Client: The target is the anti-sigma factor antagonist from Candidatus Kryptonia: MAKREREKNFDVEIEEKNSVKVLNLRGYLDAYTSLKFEEVMKKLVEGGSYKLVVNMKNLSYISSAGFGVFMAFVDEVRKNGGDIKFCCLSKKIDEIFELLGFKHIFSVLNSENEAIKSFEKVRVKNVKGRKK

The starting antibody Fv is: VH: DVQLQESGPSLVKPSQTLSLTCSVTGDSRHSPLWSWIRKFPGNRLEYMGYVLSSRFTLYNPSLKSRISITRDTSKNQYYLDLNSVTTEDTATYYCANLFLEYWGQGTLVTVSA VL: DIVLTQSPATLSVTPGNSVSLSCRASQSVRDFLHWYQQKSHESPRLLIKYATILESGIPSRFSGSGSGTDFTLSINSVETEDFGMYFCQQFNDSVRTFGGGTKLEIK

Co-folded model of the target and the binder:
């Protein structure tokens, strides 16, 4: 009932879909919990995962340190041909992204599927027997 | 742990440019998302702006024609330039992170003839 | 600009008593409001974020309430280390502003 009695939790659940790592964030990404999240990002990037979608649907809070984790890895990810893309922002977090100019740096998409699809290469179909 | 250290002149003459440096050391997770704030005599605080990246800065409109906030990523340093200062720019200048959760020690700058 | 009006300007209190500090915004800032403490010769310290969320490491005797235009910082059983300046700060838009402050002093 009292706010003091609520436990602040942070979790990240990682899925792979179509060669994209989807990071499902939950809870509070603050100065304390960002330490755990930084280690997760480090393992992903060192392991060669460069196509990253951050799903913000269940994220309740993000601090300066939380944003900083994404800024710390984005250059390395992009240097390796990837990107960090965000989706499913709450109205409040979306407004914070807008006010702080984060949409000038990162792609923000409406849905997870849209974000995953944005990493797909353009495919040229070869029709059987059609060669010049 | 993150350490913030403001540096620069403590005395600046009117019409000159006030130039300050915020040096950021320690934990890399605190990224280059740093703001400048000032506190006037009489305890009035004013948010000045921040630099997000080389592509984006955000300035208080009241300072927009005079202020420049830049960064040197190789040195992890943030620079405040305030042009054409007057005695009304006398204040303690702070750097802080994006949401002002953690502030530097501050540096007093006096603008006087 | 969104004006934040803090009252009272000065609040004298005997340690052990409880106090409430007011911050009123000229227009709605939703819950995009933070509270800071600044003691003499120190930098501002974040106490309450988003009107009601206690910052990690801040004593539980501090609490925040309100939304929209009317906000309150409460200190239950003031301790001697609590004396100093208190500021509210809004970030509902890109032009972030601070209140004029409330000085909490020993009675």
């Amino acid at each position: 009932m009292a706010k003091r009695e609520r436990e602040k939790n942070f979790d990240v659940e990682i899925e792979e879909k179509n060669s994209v790592k989807v990071l499902n964030l939950r809870g509070y990404l603050d100065a304390y919990t960002s330490l755990k999240f930084e280690e997760v990002m480090k393992k992903l990037v060192e392991g060669g995962s460069y196509k990253l979608v951050v799903n913000m649907k269940n994220l309740s809070y993000i601090s300066s340190a939380g944003f900083g984790v994404f800024m710390a890895f984005v250059d390395e990810v992009r240097k390796n041909g990837g990107d960090i893309k965000f989706c499913c922002l709450s109205k409040k977090i979306d407004e914070i992204f807008e006010l702080l100019g984060f949409k000038h740096i990162f792609s923000v998409l409406n849905s997870e599927n849209e974000a995953i699809k944005s990493f797909e290469k353009v495919r040229v179909k070869n029709v059987k027997g059609r060669k010049k | 742990d993150v350490q913030l250290q403001e540096s620069g002149p403590s005395l600046v003459k009117p019409s000159q440019t006030l130039s300050l440096t915020c040096s950021v050391t320690g934990d890399s997770r605190h990224s280059p998302l740093w703001s400048w704030i000032r506190k006037f005599p009489g305890n009035r605080l004013e948010y000045m702006g921040y630099v997000l990246s080389s592509r984006f800065t955000l300035y208080n409109p009241s300072l927009k024609s005079r202020i420049s906030i830049t960064r040197d990523t190789s040195k992890n340093q943030y620079y405040l330039d305030l042009n054409s200062v007057t005695t009304e720019d006398t204040a303690t200048y702070y750097c802080a992170n994006l949401f002002l959760e953690y502030w530097g020690q501050g540096t007093l700058v006096t603008v006087s003839a | 600009d969104i004006v934040l009006t803090q009252s009272p300007a000065t609040l004298s209190v005997t340690p052990g008593n409880s106090v409430s500090l007011s911050c009123r915004a000229s227009q709605s800032v939703r819950d995009f409001l933070h509270w800071y403490q600044q003691k003499s010769h120190e930098s501002p310290r974040l106490l309450i974020k988003y009107a009601t969320i206690l910052e990690s490491g801040i004593p539980s005797r501090f609490s925040g309430s309100g939304s929209g235009t009317d906000f309150t910082l409460s200190i239950n059983s003031v301790e001697t280390e609590d004396f100093g300046m208190y500021f509210c700060q809004q970030f509902n838009d890109s032009v972030r502003t601070f209140g004029g402050g409330t000085k909490l002093e020993i009675k």

Consultant: Every structure and effect here comes from a computed model of the complex, and none is confirmed by experiment.

Client: Numbering each chain sequentially, what does heavy-chain R29V in CDR-H1 do?

Consultant: It is expected to reduce affinity. Arginine forms a salt bridge with target E38, which the short, uncharged valine only grazes. The pose also shifts and heavy-chain F56 loses target L100, so the cost may go beyond the charge pair.

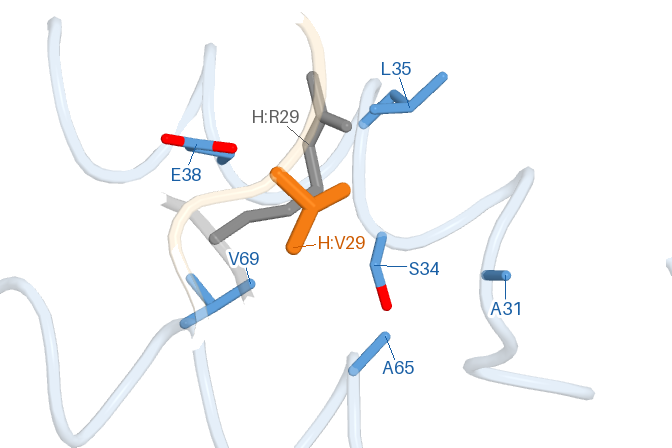
Heavy-chain R29V near target L35 and E38, with the old side chain gray, the new one orange and target residues blue. The close-ups each come from a single predicted structure, whose polar contacts are dashed; a bond that most other predictions lack is treated as absent in the text.

Client: What about light-chain F91L in CDR-L3?

Consultant: This mutant is expected to be a stronger binder and becomes the incumbent. Both side chains make only marginal contact with target L99, while heavy-chain L33 gains contact with target G68. Any benefit is probably indirect, perhaps through how the loops settle.

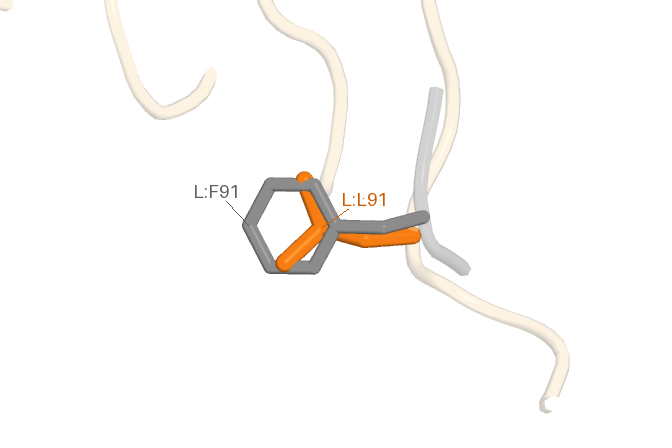
Light-chain F91L, with no target residue near enough to be drawn.

Client: And light-chain I53M in CDR-L2?

Consultant: The replacement is expected to enhance affinity, so it joins F91L in the incumbent. Isoleucine only brushes target Y28, whereas methionine rests against target Y61. Its longer, flexible chain plausibly reaches an aromatic surface that the branched residue misses.

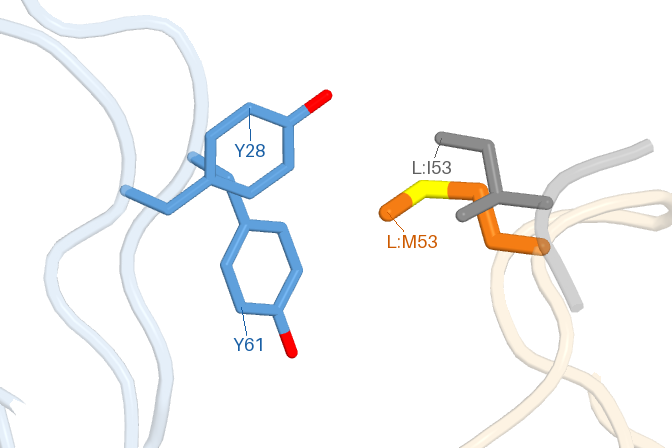
Light-chain I53M beside target Y28 and Y61.

Client: How does heavy-chain P32R in CDR-H1 fare?

Consultant: Predicted affinity is about the same, and the incumbent stays. Proline lies against target G68 and M71; arginine meets target A72 instead, and heavy-chain L33 loses G68. The trade appears to be even.

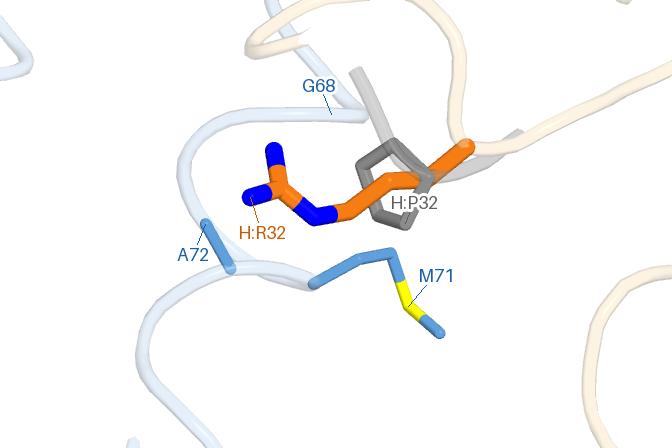
Heavy-chain P32R with target G68, M71 and A72.

Client: What happens with heavy-chain F56M in CDR-H2?

Consultant: By the model, this mutant is less likely to bind. Phenylalanine covers target G101 and H104. Methionine keeps H104 and reaches I105 but gives up G101, and heavy-chain L33 loses target G68. A flat ring may fit the exposed backbone at glycine better than a flexible chain does.

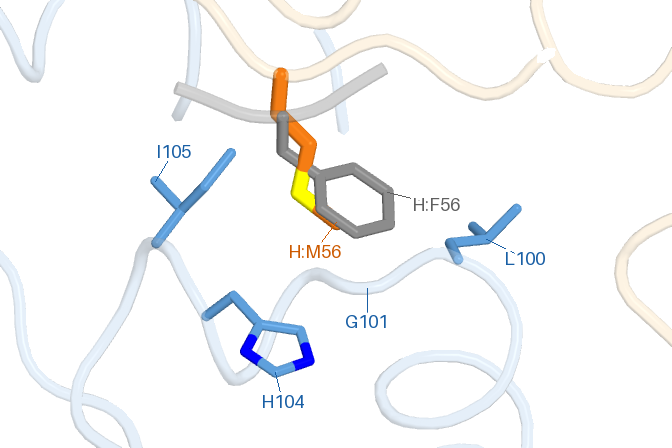
Heavy-chain F56M among target L100, G101, H104 and I105.

Client: And heavy-chain E101H in CDR-H3?

Consultant: It is expected to be a far weaker binder. Glutamate sits against target S63 and S64, hydrogen bonding to Y61 and to both the side chain and backbone of S64. With histidine, the model finds no reliable placement for the antibody, so the new contacts are unknown. A carboxylate can accept several hydrogen bonds at once, which an imidazole presumably cannot reproduce here.

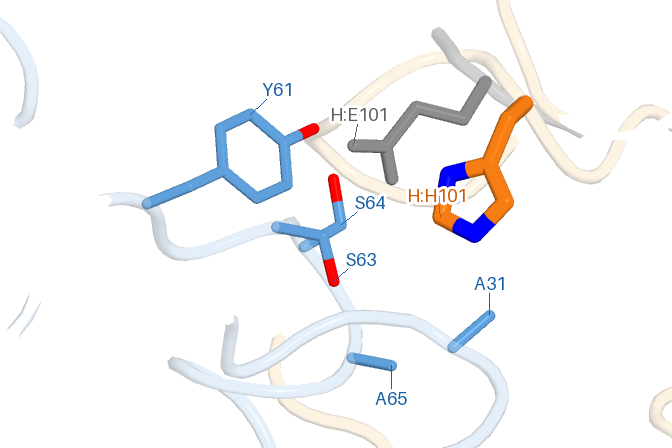
Heavy-chain E101H laid onto the earlier design's pose, near target Y61, S63, S64 and A65.

Client: What of light-chain K49T, in the framework?

Consultant: That replacement is expected to reduce affinity. Lysine lies along target Y61 and hydrogen bonds to it, while threonine hardly reaches it. Heavy-chain E101 also loses its bond to Y61, and heavy-chain H30 and L33 lose target E38 and G68, respectively. The long lysine may help organize the polar contacts around that tyrosine.

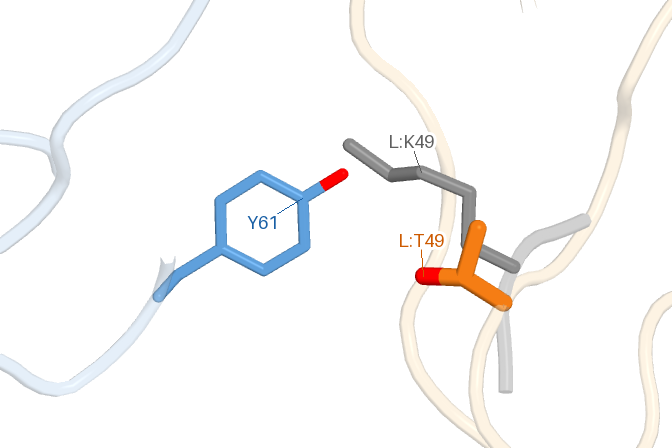
Light-chain K49T next to target Y61.

Client: How about heavy-chain L33Y in CDR-H1?

Consultant: A weaker binder is expected. Leucine contacts target F67, G68, M71 and F102, and tyrosine keeps all but F102. The larger, hydroxyl-bearing ring probably fits this hydrophobic patch less well.

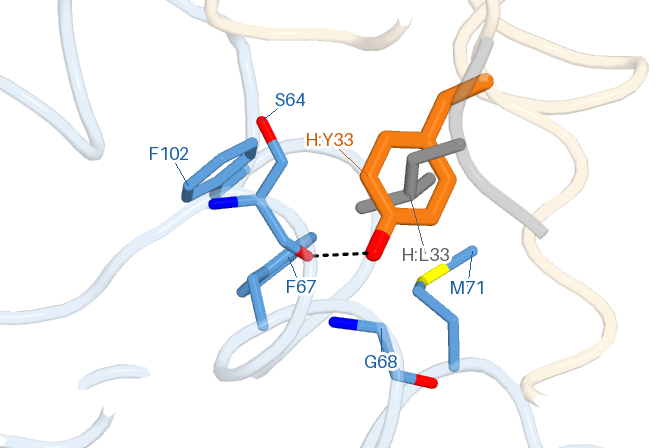
Heavy-chain L33Y facing target F67, G68, M71 and F102.

Client: What does light-chain R96I in CDR-L3 do?

Consultant: The model makes this mutant less likely to bind. Arginine skims target L100, and isoleucine has no persistent target contact. Heavy-chain L98 loses its backbone hydrogen bond to target S64, and heavy-chain L33 loses G68. Light-chain L91 gains target L99 and heavy-chain R29 pairs with target E38, though heavy-chain D27 also nears that like charge. Arginine may matter mainly by supporting neighboring loops.

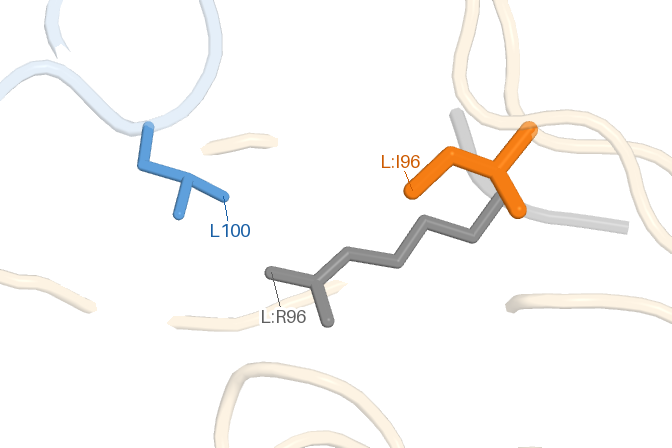
Light-chain R96I near target L100.

Client: And light-chain S94K, in the same loop?

Consultant: Affinity is expected to be enhanced, and the incumbent takes on this replacement. Serine makes glancing contact with target L99; lysine does so with both E98 and L99. Attraction to the acidic E98 is plausible, but no salt bridge appears, so the contacts leave the gain largely unexplained.

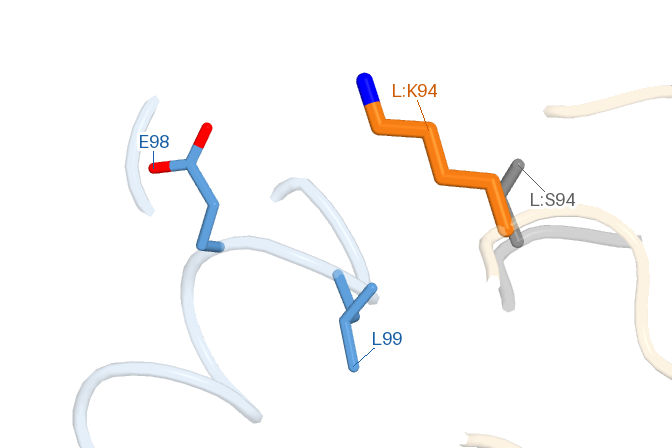
Light-chain S94K beside target E98 and L99.

Client: What does heavy-chain P32R do on this incumbent?

Consultant: Again, affinity is expected to stay about level, so it is not carried forward. Here proline has no consistent target contact, while arginine meets target A72 and forms a salt bridge with E38. An added charge pair need not pay, perhaps because water solvates both partners well.

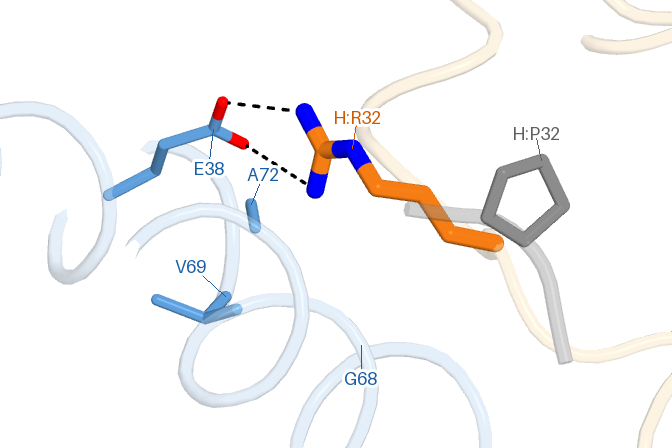
Heavy-chain P32R with target E38, G68, V69 and A72.

Client: And heavy-chain H30S, also in CDR-H1?

Consultant: This mutant is about as likely to bind, by the model, and the incumbent stands. Histidine lightly touches target E38, G68 and A72. Serine hydrogen bonds to E38 through its backbone, while light-chain F32 loses target L99. These changes may offset each other.

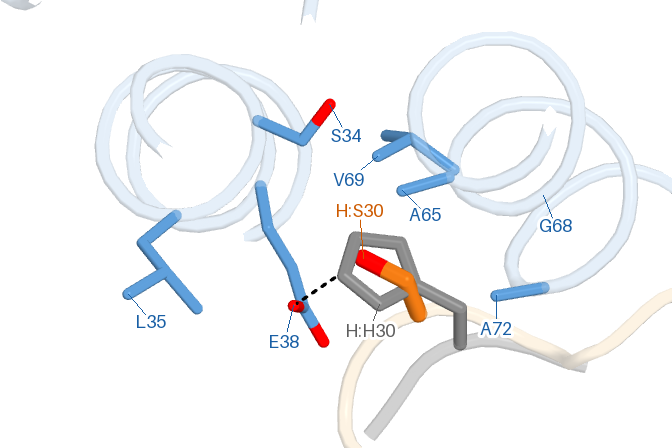
Heavy-chain H30S near target E38, G68 and A72.

Client: What about heavy-chain L98G in CDR-H3?

Consultant: It is expected to reduce affinity sharply. Leucine nestles against target L100 and F102, and its backbone hydrogen bonds to S64. Glycine retains only a faint contact with L100. Heavy-chain N97 loses target S64, and heavy-chain F99 loses both its bond to S64 and its contact with target I96. New contacts from light-chain F32 to target E95 and light-chain R96 to the target L99 backbone do not compensate. Glycine probably leaves a cavity and loosens the loop.

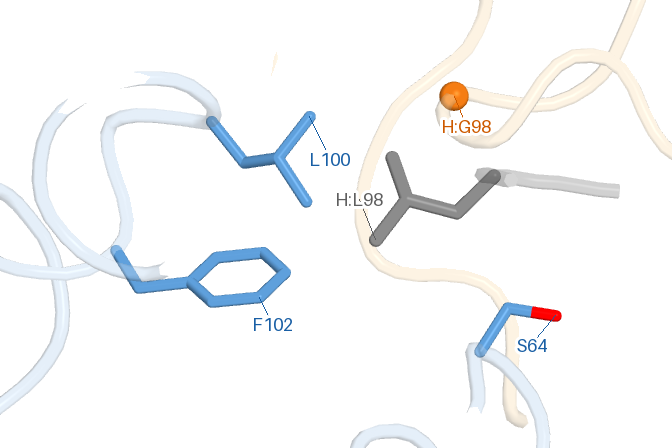
Heavy-chain L98G with target S64, L100 and F102.

Client: How does light-chain F32L in CDR-L1 fare?

Consultant: This one is expected to be a weaker binder. Phenylalanine spans target K92, I96 and L99, whereas leucine just grazes K92 and L99. Heavy-chain P32 gains target G68, but that apparently cannot replace the ring's broad coverage of the helix.

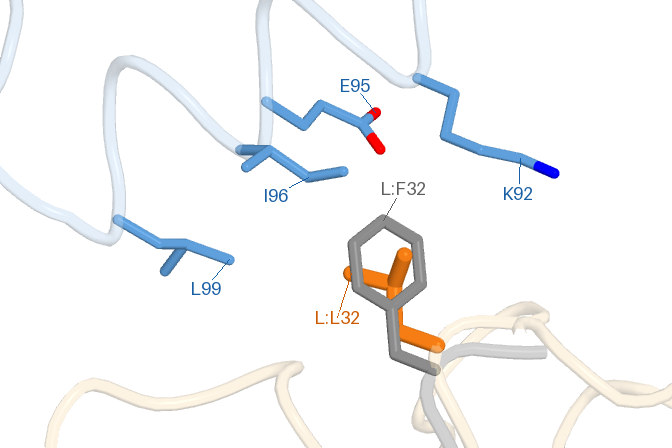
Light-chain F32L facing target K92, E95, I96 and L99.

Client: And heavy-chain F99L in CDR-H3?

Consultant: By the model it is more likely to bind, and it becomes the incumbent. Phenylalanine contacts target S63, S64, F67, I96 and L100. Leucine keeps S63, L100 and the backbone hydrogen bond to S64, but sheds the other packing. The contacts alone do not explain the gain; the ring may be slightly crowded here.

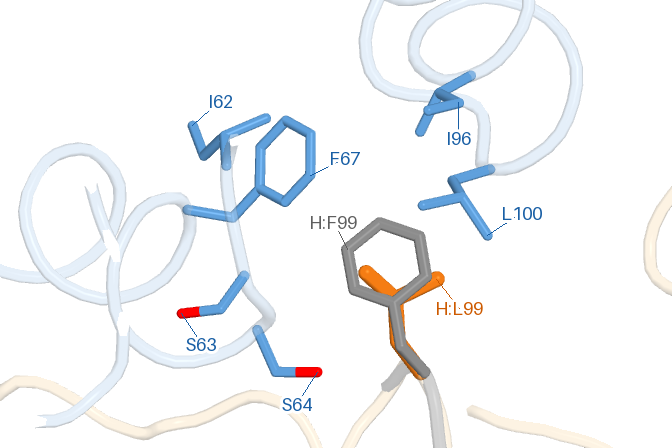
Heavy-chain F99L among target S63, S64, F67, I96 and L100.

Client: What about light-chain R96L?

Consultant: Reduced affinity is expected. Where arginine skims target L100, leucine settles against target L99, as does light-chain K94. However, light-chain F32 loses L99 and heavy-chain L33 loses target F67. As with isoleucine, a hydrophobic replacement disturbs contacts elsewhere, consistent with a supporting role for arginine.

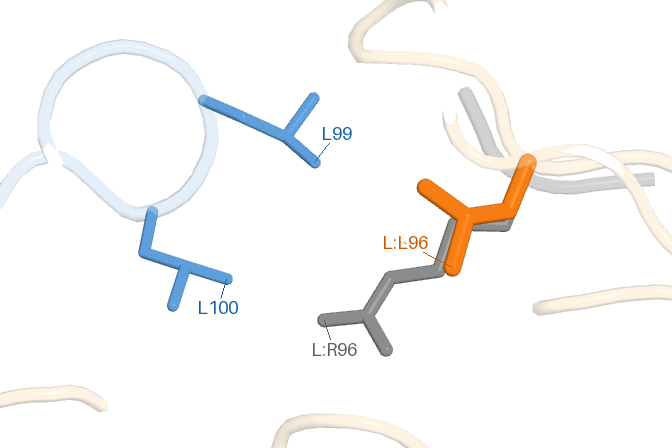
Light-chain R96L near target L99 and L100.

Client: Which design comes out best overall?

Consultant: The one carrying light-chain I53M, F91L and S94K with heavy-chain F99L. Its interface is modelled with confidence, and it is expected to be a far stronger binder than the start: VH: DVQLQESGPSLVKPSQTLSLTCSVTGDSRHSPLWSWIRKFPGNRLEYMGYVLSSRFTLYNPSLKSRISITRDTSKNQYYLDLNSVTTEDTATYYCANLLLEYWGQGTLVTVSA VL: DIVLTQSPATLSVTPGNSVSLSCRASQSVRDFLHWYQQKSHESPRLLIKYATMLESGIPSRFSGSGSGTDFTLSINSVETEDFGMYFCQQLNDKVRTFGGGTKLEIK

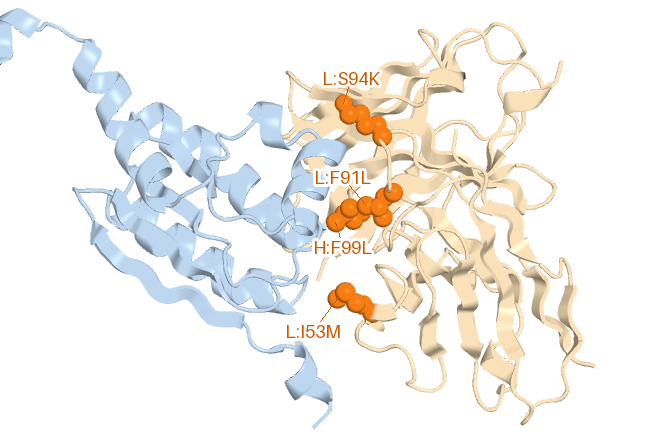
The final complex, with the target pale blue, the binder pale orange and side chains that differ from the start as orange spheres.

Client: So what does this target want from a binder?

Consultant: The predictions favor an interface anchored by CDR-H3, with heavy-chain E101 accepting hydrogen bonds from target Y61 and S64, and heavy-chain L98 filling the space by target L100 and F102. The backbones of heavy-chain 98 and 99 also bond to S64.

Around that anchor, they favor leucine at heavy-chain 33 and 99, and aromatic rings at heavy-chain 56, over target G101 and H104, and at light-chain 32, over target K92, I96 and L99. Target Y61 suits long side chains, lysine at light-chain 49 and methionine at 53. Light-chain R30 and D31 pair with target E95 and K92, though no replacement tests them. In CDR-L3, light-chain L91, K94 and R96 are preferred despite little direct contact.

Above all, the predictions argue against histidine at heavy-chain 101 and glycine at heavy-chain 98. They also disfavor valine at heavy-chain 29, tyrosine at heavy-chain 33, threonine at light-chain 49, aliphatic residues at light-chain 96, and losing either of those two rings. New polar contacts to target E38 from heavy-chain 30 or 32 bring no clear predicted benefit.